A minibinder against a Bacillota metal-dependent phosphohydrolase

The site on this metal-dependent phosphohydrolase from Bacillota posed a problem of mixed chemistry. Its hydrophobic side chains lay among acids and arginines on a mostly helical surface, so a binder had to cover nonpolar patches without stranding the charges beside them. Every structure and outcome here reflects a computed view of the interface, and none was measured at the bench.

Target sequence: MFDILKAKESFMNYVRQFDLTNDKIHLKLVHTLEVVRTTEYLCLYENITGVERDLAYLIALLHDIGRFEQIKRFNSFDDRNIDHAKLGVQVLFKEGMIRNFIDDDQYDEIIEKAIAYHSLYKIPNNLEPSLLKQVLLIRDSDKLDNFRVKNIESIQTLFSISDADFYSQRVSQNILKDIENHTLILKENRHNEVDMWVSYMAFVFDLNFKSSYLFIRENDYIHRNMERLHFTGDLKEDMLFVEKTCQSYVEEKCM

Starting binder, 65 residues: DFFSDKDYKYALSVLGRLEEAIKELLDKGFSPEEVIEVILELQLRTGSIVPLSFIREFIKKVASR

Predicted starting complex, target first:
Amino acid sequence: MFDILKAKESFMNYVRQFDLTNDKIHLKLVHTLEVVRTTEYLCLYENITGVERDLAYLIALLHDIGRFEQIKRFNSFDDRNIDHAKLGVQVLFKEGMIRNFIDDDQYDEIIEKAIAYHSLYKIPNNLEPSLLKQVLLIRDSDKLDNFRVKNIESIQTLFSISDADFYSQRVSQNILKDIENHTLILKENRHNEVDMWVSYMAFVFDLNFKSSYLFIRENDYIHRNMERLHFTGDLKEDMLFVEKTCQSYVEEKCM
Amino acid sequence: DFFSDKDYKYALSVLGRLEEAIKELLDKGFSPEEVIEVILELQLRTGSIVPLSFIREFIKKVASR
């Protein structure tokens, strides 16, 4: 038996050990709690209730434990040494941290797999329906909150570069092609921070629920994220193409 | 616009209740970073977490009055 209120208290106590005055670390805390809220929104619209809803809540609460552990163990958010989803699974299930959040072990496999798959470019085929639903919920909730994060956080916090350096860049041609084709952008195909910015707009091409698209439209995130930045020249023309393409896709999915 | 309506109102509802305490700490000579640490501790106890950028902006506005 598990209690999501107790789980949240345990999570809040866990994060006390980190320097929450660091903008990047604090961003991860807010992001985690907003992914929980976004998951609640999706569950409401998709009529997901009871234990299934509470399980989605817990998966959202714990999905980025690996990000906090990356800082604790390696003083870096860099995935090159160990992927944060893999580290999260290791800490929660091999090292037993999951017992701080839930005593009942009957859900451990579904929680482990949902966390393991939450950030993959492509998920495994033929997942059991109950697992698939949890995986799709956390993947959508995580992607949706990235629009909020990109709307409010500074370029320095997001990318560790100056505004001048960011605005001096150009969108790579292969990235614009991926946008035109309505596809996610592979991490290795991104050559600069402007490409990374565009790759987050491309998340609209990999959402699984109509309510996810309604969430983006209700918040006007495509326009707001483009409007908050001050693109000029050829870069502005490319970004207007990105905005129009992503906005049209969202509107189509809301119909 | 959802961000300026929802996120701002939530942040203001959390931080606005602390305005007099924030002003008092600043007047006593506490640094903005020391005030941030107090706010973060209160937010951890209550679970009412707002983005750090909003906390910094709110403290700046209180200090300027």

In the starting model, the binder's second helix laid L40 and L44 against the target's L20 and paired E41 with its R16. In the following loop, I49 met the target's M12, L29 and L33, and P51 met I152. The third helix brought L52 and R56 to the target's T21 and D23. Each mutant carried one substitution in the binder and was compared with the parent, the best design up to that point.

After P51E, the binder was predicted to match the parent in affinity. The loop proline had rested against the target's I152. Glutamate kept that contact, reached V30 and formed a salt bridge with R148. The new ion pair may only have repaid the cost of desolvating a carboxylate and giving up a rigid ring. The parent stayed as it was.

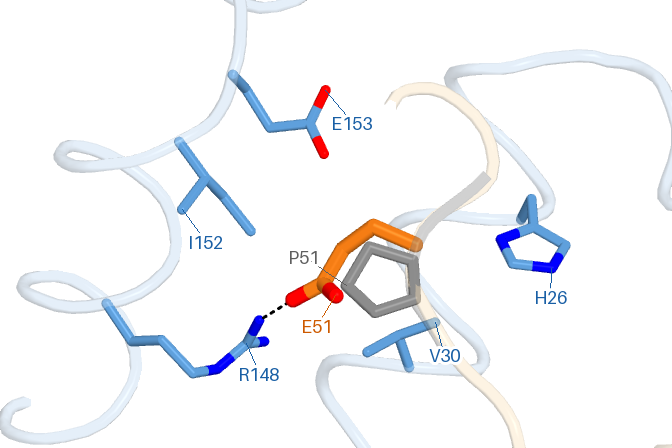
P51E near the target's V30, R148 and I152, with the old side chain in gray, the new one in orange and target residues in blue. Throughout, dashed lines are the polar contacts of just the one model drawn; the text follows the consensus of the predictions, so the two can differ.

For D7Y, the computed verdict was a gain. The aspartate, in the binder's first helix, had made no consistent contact, whereas tyrosine lay against the target's E34 and R148. An aromatic ring can cover the aliphatic stems of such charged residues, which probably gave this helix a foothold. The binder's F3 lost its contact with I152, evidently an affordable price. This mutant became the parent.

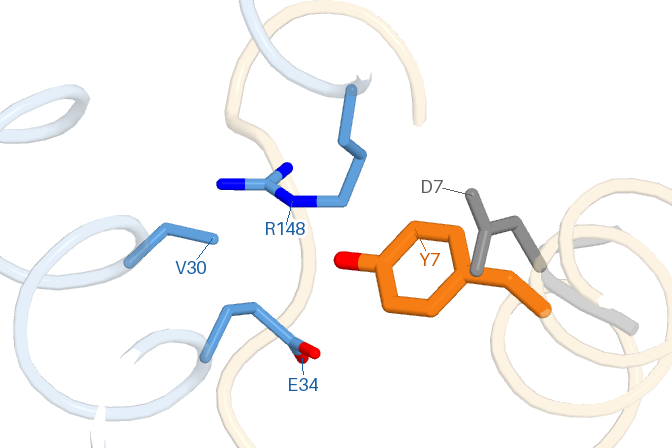
D7Y with the target's V30, E34 and R148.

Judged against that parent, P51A had a looser predicted hold. Proline had by now been touching both V30 and I152 of the target, and with alanine the binder could not be placed reliably. Since glutamate had been tolerated, the likelier problem was too little side chain to span those two residues, rather than loss of the ring as such. Proline stayed.

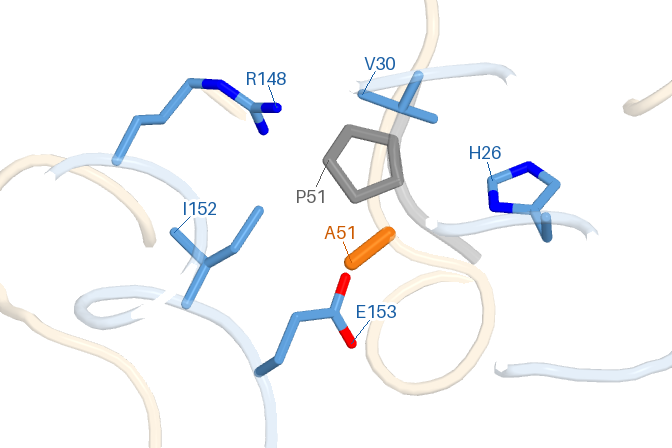
P51A with the target's H26, V30 and I152.

E41I brought a predicted loss in affinity. The glutamate on the second helix had formed a salt bridge with the target's R16, which isoleucine cannot do. The mutant's position on the target was uncertain, so its contacts could not be read, but removing the arginine's counter-charge seemed the natural explanation. It was set aside.

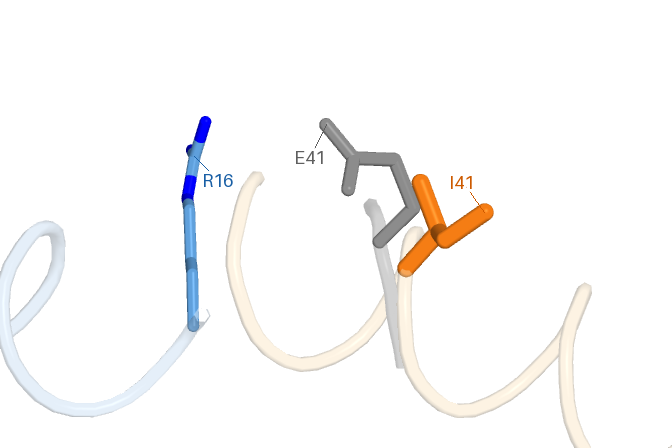
E41I beside the target's R16.

The modelled result for G47I was a large loss, with no dependable binding geometry. This loop glycine had only grazed the target's K8, M12 and L33, so its contacts said little about why. There may have been no room for a branched side chain, or the loop may have needed backbone angles that glycine adopts easily and isoleucine does not. Glycine was retained.

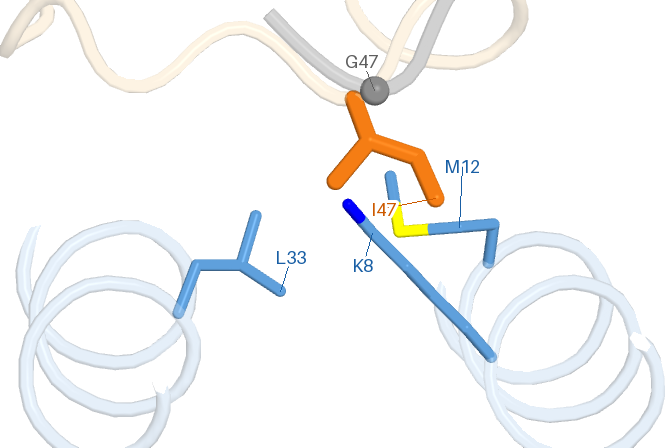
G47I, laid onto the earlier design's pose, with the target's K8, M12 and L33.

With L52N, the predicted grip was far looser than the parent's. Leucine, on the third helix, had nestled against the target's T21, D23 and H26, with a backbone hydrogen bond to H26. The asparagine mutant found no convincing placement. Although the neighbours were polar, it was apparently leucine's hydrocarbon surface that suited them, and the substitution was dropped.

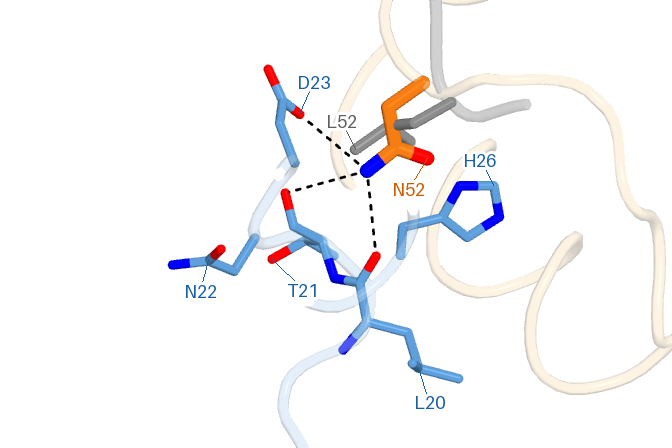
L52N with the target's T21, D23 and H26.

After R56A, the binder was expected to lose much of its affinity. The arginine, one turn along from L52, had formed a salt bridge with the target's D23 and a hydrogen bond to the backbone of T21. Alanine can do neither, and the complex became ill defined. The guanidinium probably pinned the third helix to this edge of the site, and it was kept.

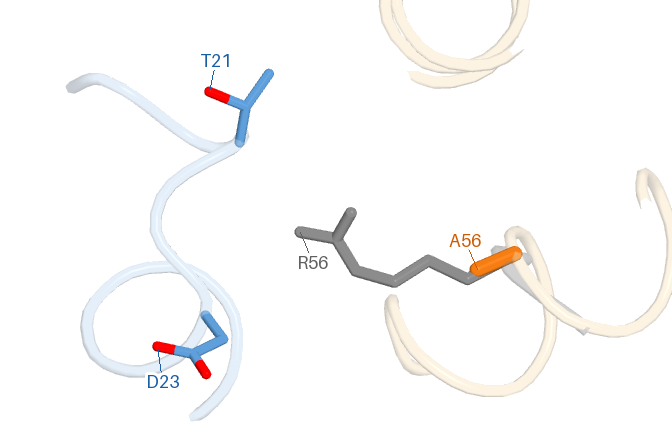
R56A with the target's T21 and D23.

L40M came out as a large computed loss and was discarded. Leucine on the second helix had been in contact with the target's L20, and the methionine mutant gave no trustworthy arrangement. Both residues are hydrophobic and similar in volume, so shape was the suspect: a longer, unbranched, flexible chain may have seated poorly here.

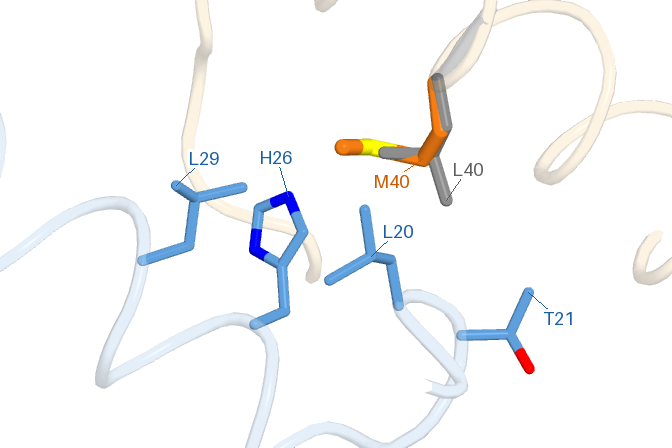
L40M with the target's L20, T21, H26 and L29.

The hold of F54W was predicted to be neither firmer nor looser than the parent's. Phenylalanine on the third helix had just brushed the target's I152, and the larger indole made proper contact with it. Elsewhere, the binder's Y10 gained a hydrogen bond to the target's R37. The contacts did not explain why these additions brought no benefit, and the substitution was not carried forward.

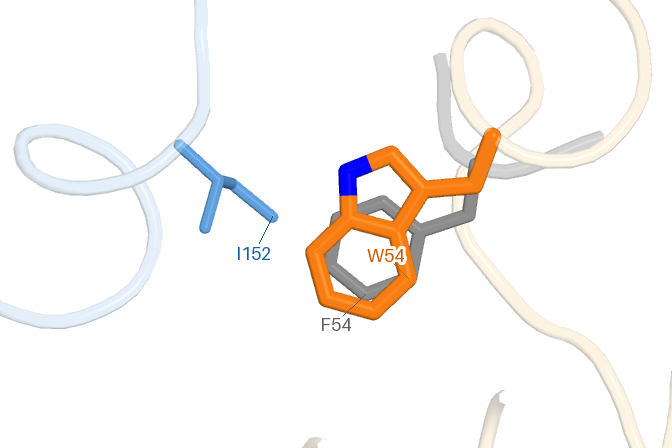
F54W beside the target's I152.

L40I gave a predicted gain in affinity. Where the parent's leucine had met only L20, isoleucine met the target's L20, T21 and H26. The two are isomers, so moving the branch to the beta carbon presumably put the same bulk where this surface could use it. That fitted the preference for a particular shape suggested by methionine. This mutant became the parent.

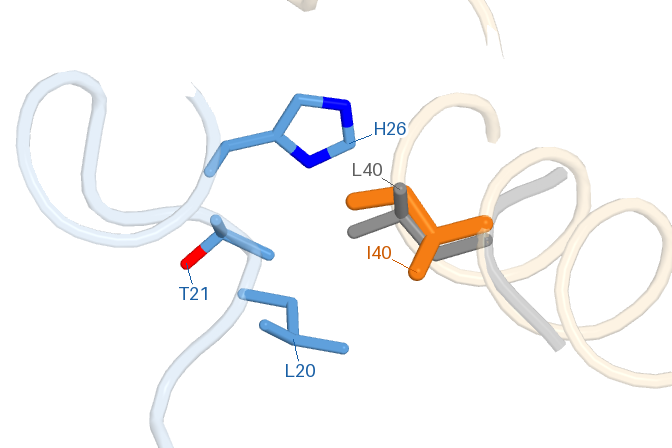
L40I with the target's L20, T21 and H26.

For L52F, the calculation returned a large loss. Leucine had still been lodged against the target's T21, D23 and H26, and phenylalanine left the binder without a credible docking position. Taken with the asparagine result, this suggested that hydrophobicity alone was not enough, and that a broad, flat ring did not fit the space. Leucine stayed.

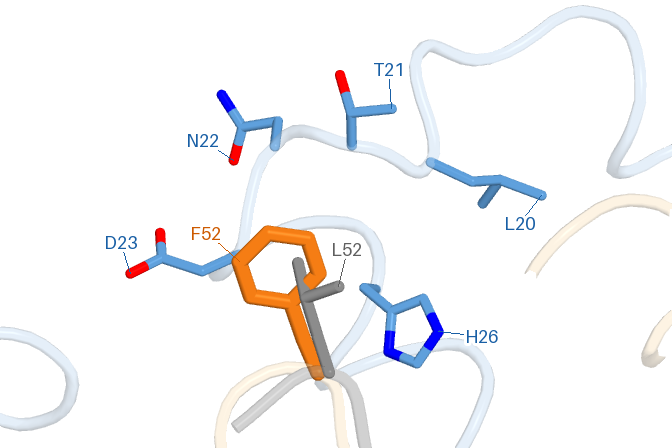
L52F with the target's T21, D23 and H26.

Relative to the parent, I40V was modelled as holding more loosely. Valine kept the beta branch but, one carbon shorter, touched only the target's L20 and gave up T21 and H26. The binder's I36 picked up T21, while its D5 lost contact with the target's R224 and its P51 with V30. The position seemed to need isoleucine's reach as well as its branching, and I40 was kept.

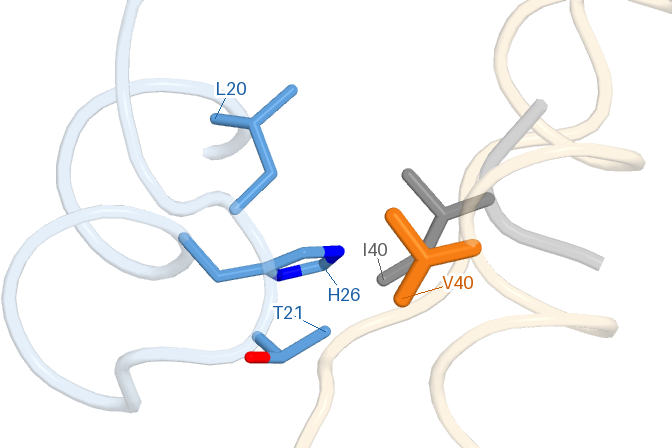
I40V with the target's L20, T21 and H26.

P51A, now made in the parent carrying Y7 and I40, again showed a predicted loss in affinity. This time the complex could be interpreted. Proline had sat firmly against the target's V30 and I152, while alanine only skimmed those residues, H26 and E153. The binder's Y7 gained contact with I152 without making up the difference. That supported the idea that alanine was too small, and proline remained.

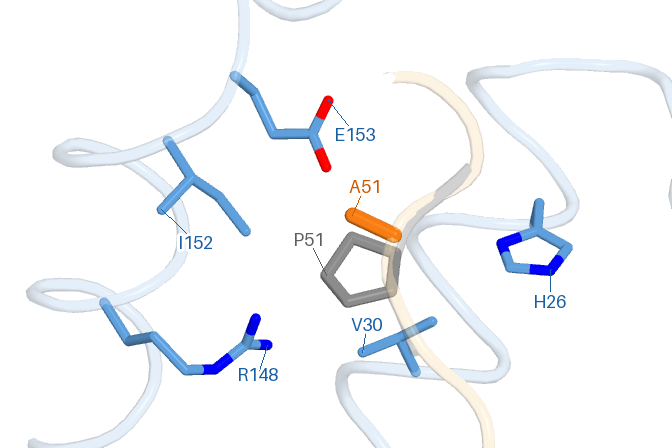
P51A with the target's H26, V30, I152 and E153.

The computed verdict on L52N in this same parent was a loss, though a milder one than before. In place of leucine's contacts with T21, D23 and H26, asparagine hydrogen-bonded to the target's D23, H26 and L20 backbone, and still leaned on H26. The binder's E37 also met T21. Such hydrogen bonds largely replace ones made with water, which may be why they did not match a well-fitted leucine. The parent was unchanged.

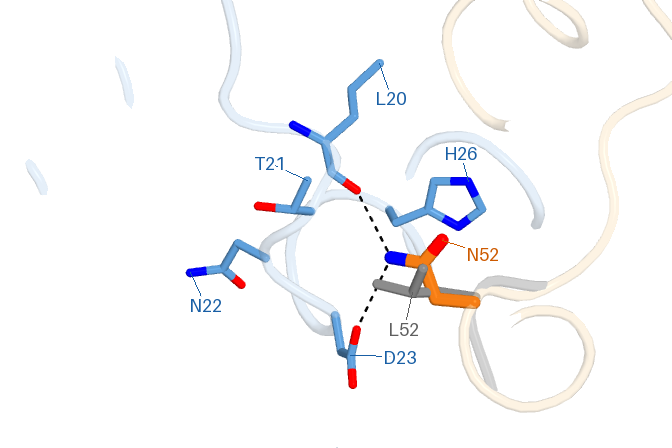
L52N with the target's L20, T21, D23 and H26.

E41L had a far looser predicted hold than the parent. The salt bridge to the target's R16 disappeared, and leucine found no lasting contact in its place. The binder's F2 reached I152, while its D5 lost R224. Two different aliphatic residues had now fared worse here, pointing to the charge as what mattered, so glutamate was kept.

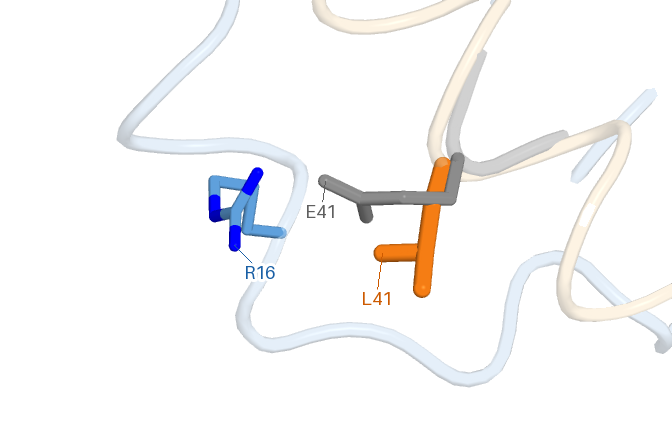
E41L beside the target's R16.

After Y10R, the binder was predicted to gain affinity over the parent. Tyrosine on the first helix had made only glancing contact with the target's R37. Arginine formed a salt bridge with E34 and lay alongside R37 despite their like charges. Arginines can stack, and the neighbouring acid probably eased the repulsion. The binder's Y7 also gained I152, while R56 lost its hydrogen bond to the T21 backbone but kept its salt bridge to D23. The substitution was carried forward.

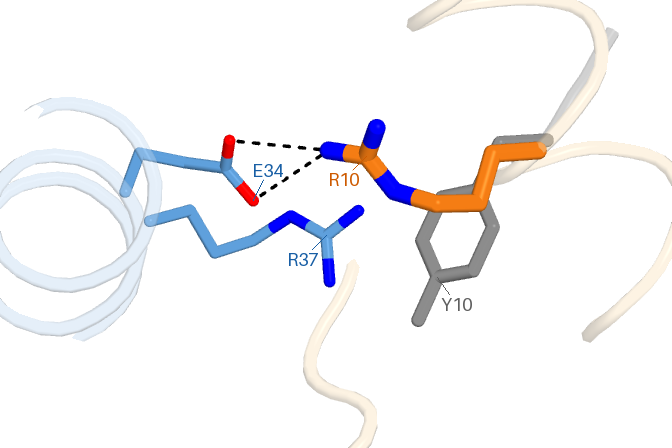
Y10R with the target's E34 and R37.

The best design overall combined D7Y, L40I and Y10R. It was predicted to bind far better than the starting binder, with a confidently modelled interface.

Final binder: DFFSDKYYKRALSVLGRLEEAIKELLDKGFSPEEVIEVIIELQLRTGSIVPLSFIREFIKKVASR

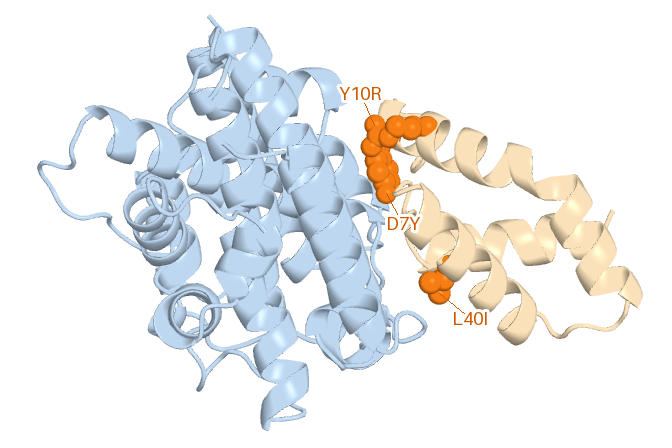
The whole final complex, with the target in pale blue, the binder in pale orange and the side chains that differ from the start as orange spheres.

For this target, the predictions favored closely fitted aliphatic residues around its L20, T21 and H26: isoleucine at binder position 40 and leucine at 52. Position 51 needed enough side chain to span V30 and I152, and position 47 did better as glycine. The binder's L44 and I49 supplied further hydrophobic contact, and its D5 paired with the target's R224, though none of these was varied. The modelled interface also wanted its charges answered, with an acid at 41 for the target's R16, and arginines at 56 for D23 and at 10 for E34. An aromatic ring at 7 suited the surface of E34, R148 and I152.

The predictions argued against methionine or valine at 40, asparagine or phenylalanine at 52, alanine at 51, branched bulk at 47, and giving up the salt bridge at 41 or 56. Extra contacts from glutamate at 51 or tryptophan at 54 brought no computed advantage, so shape and charge pairing were better guides than added contact alone.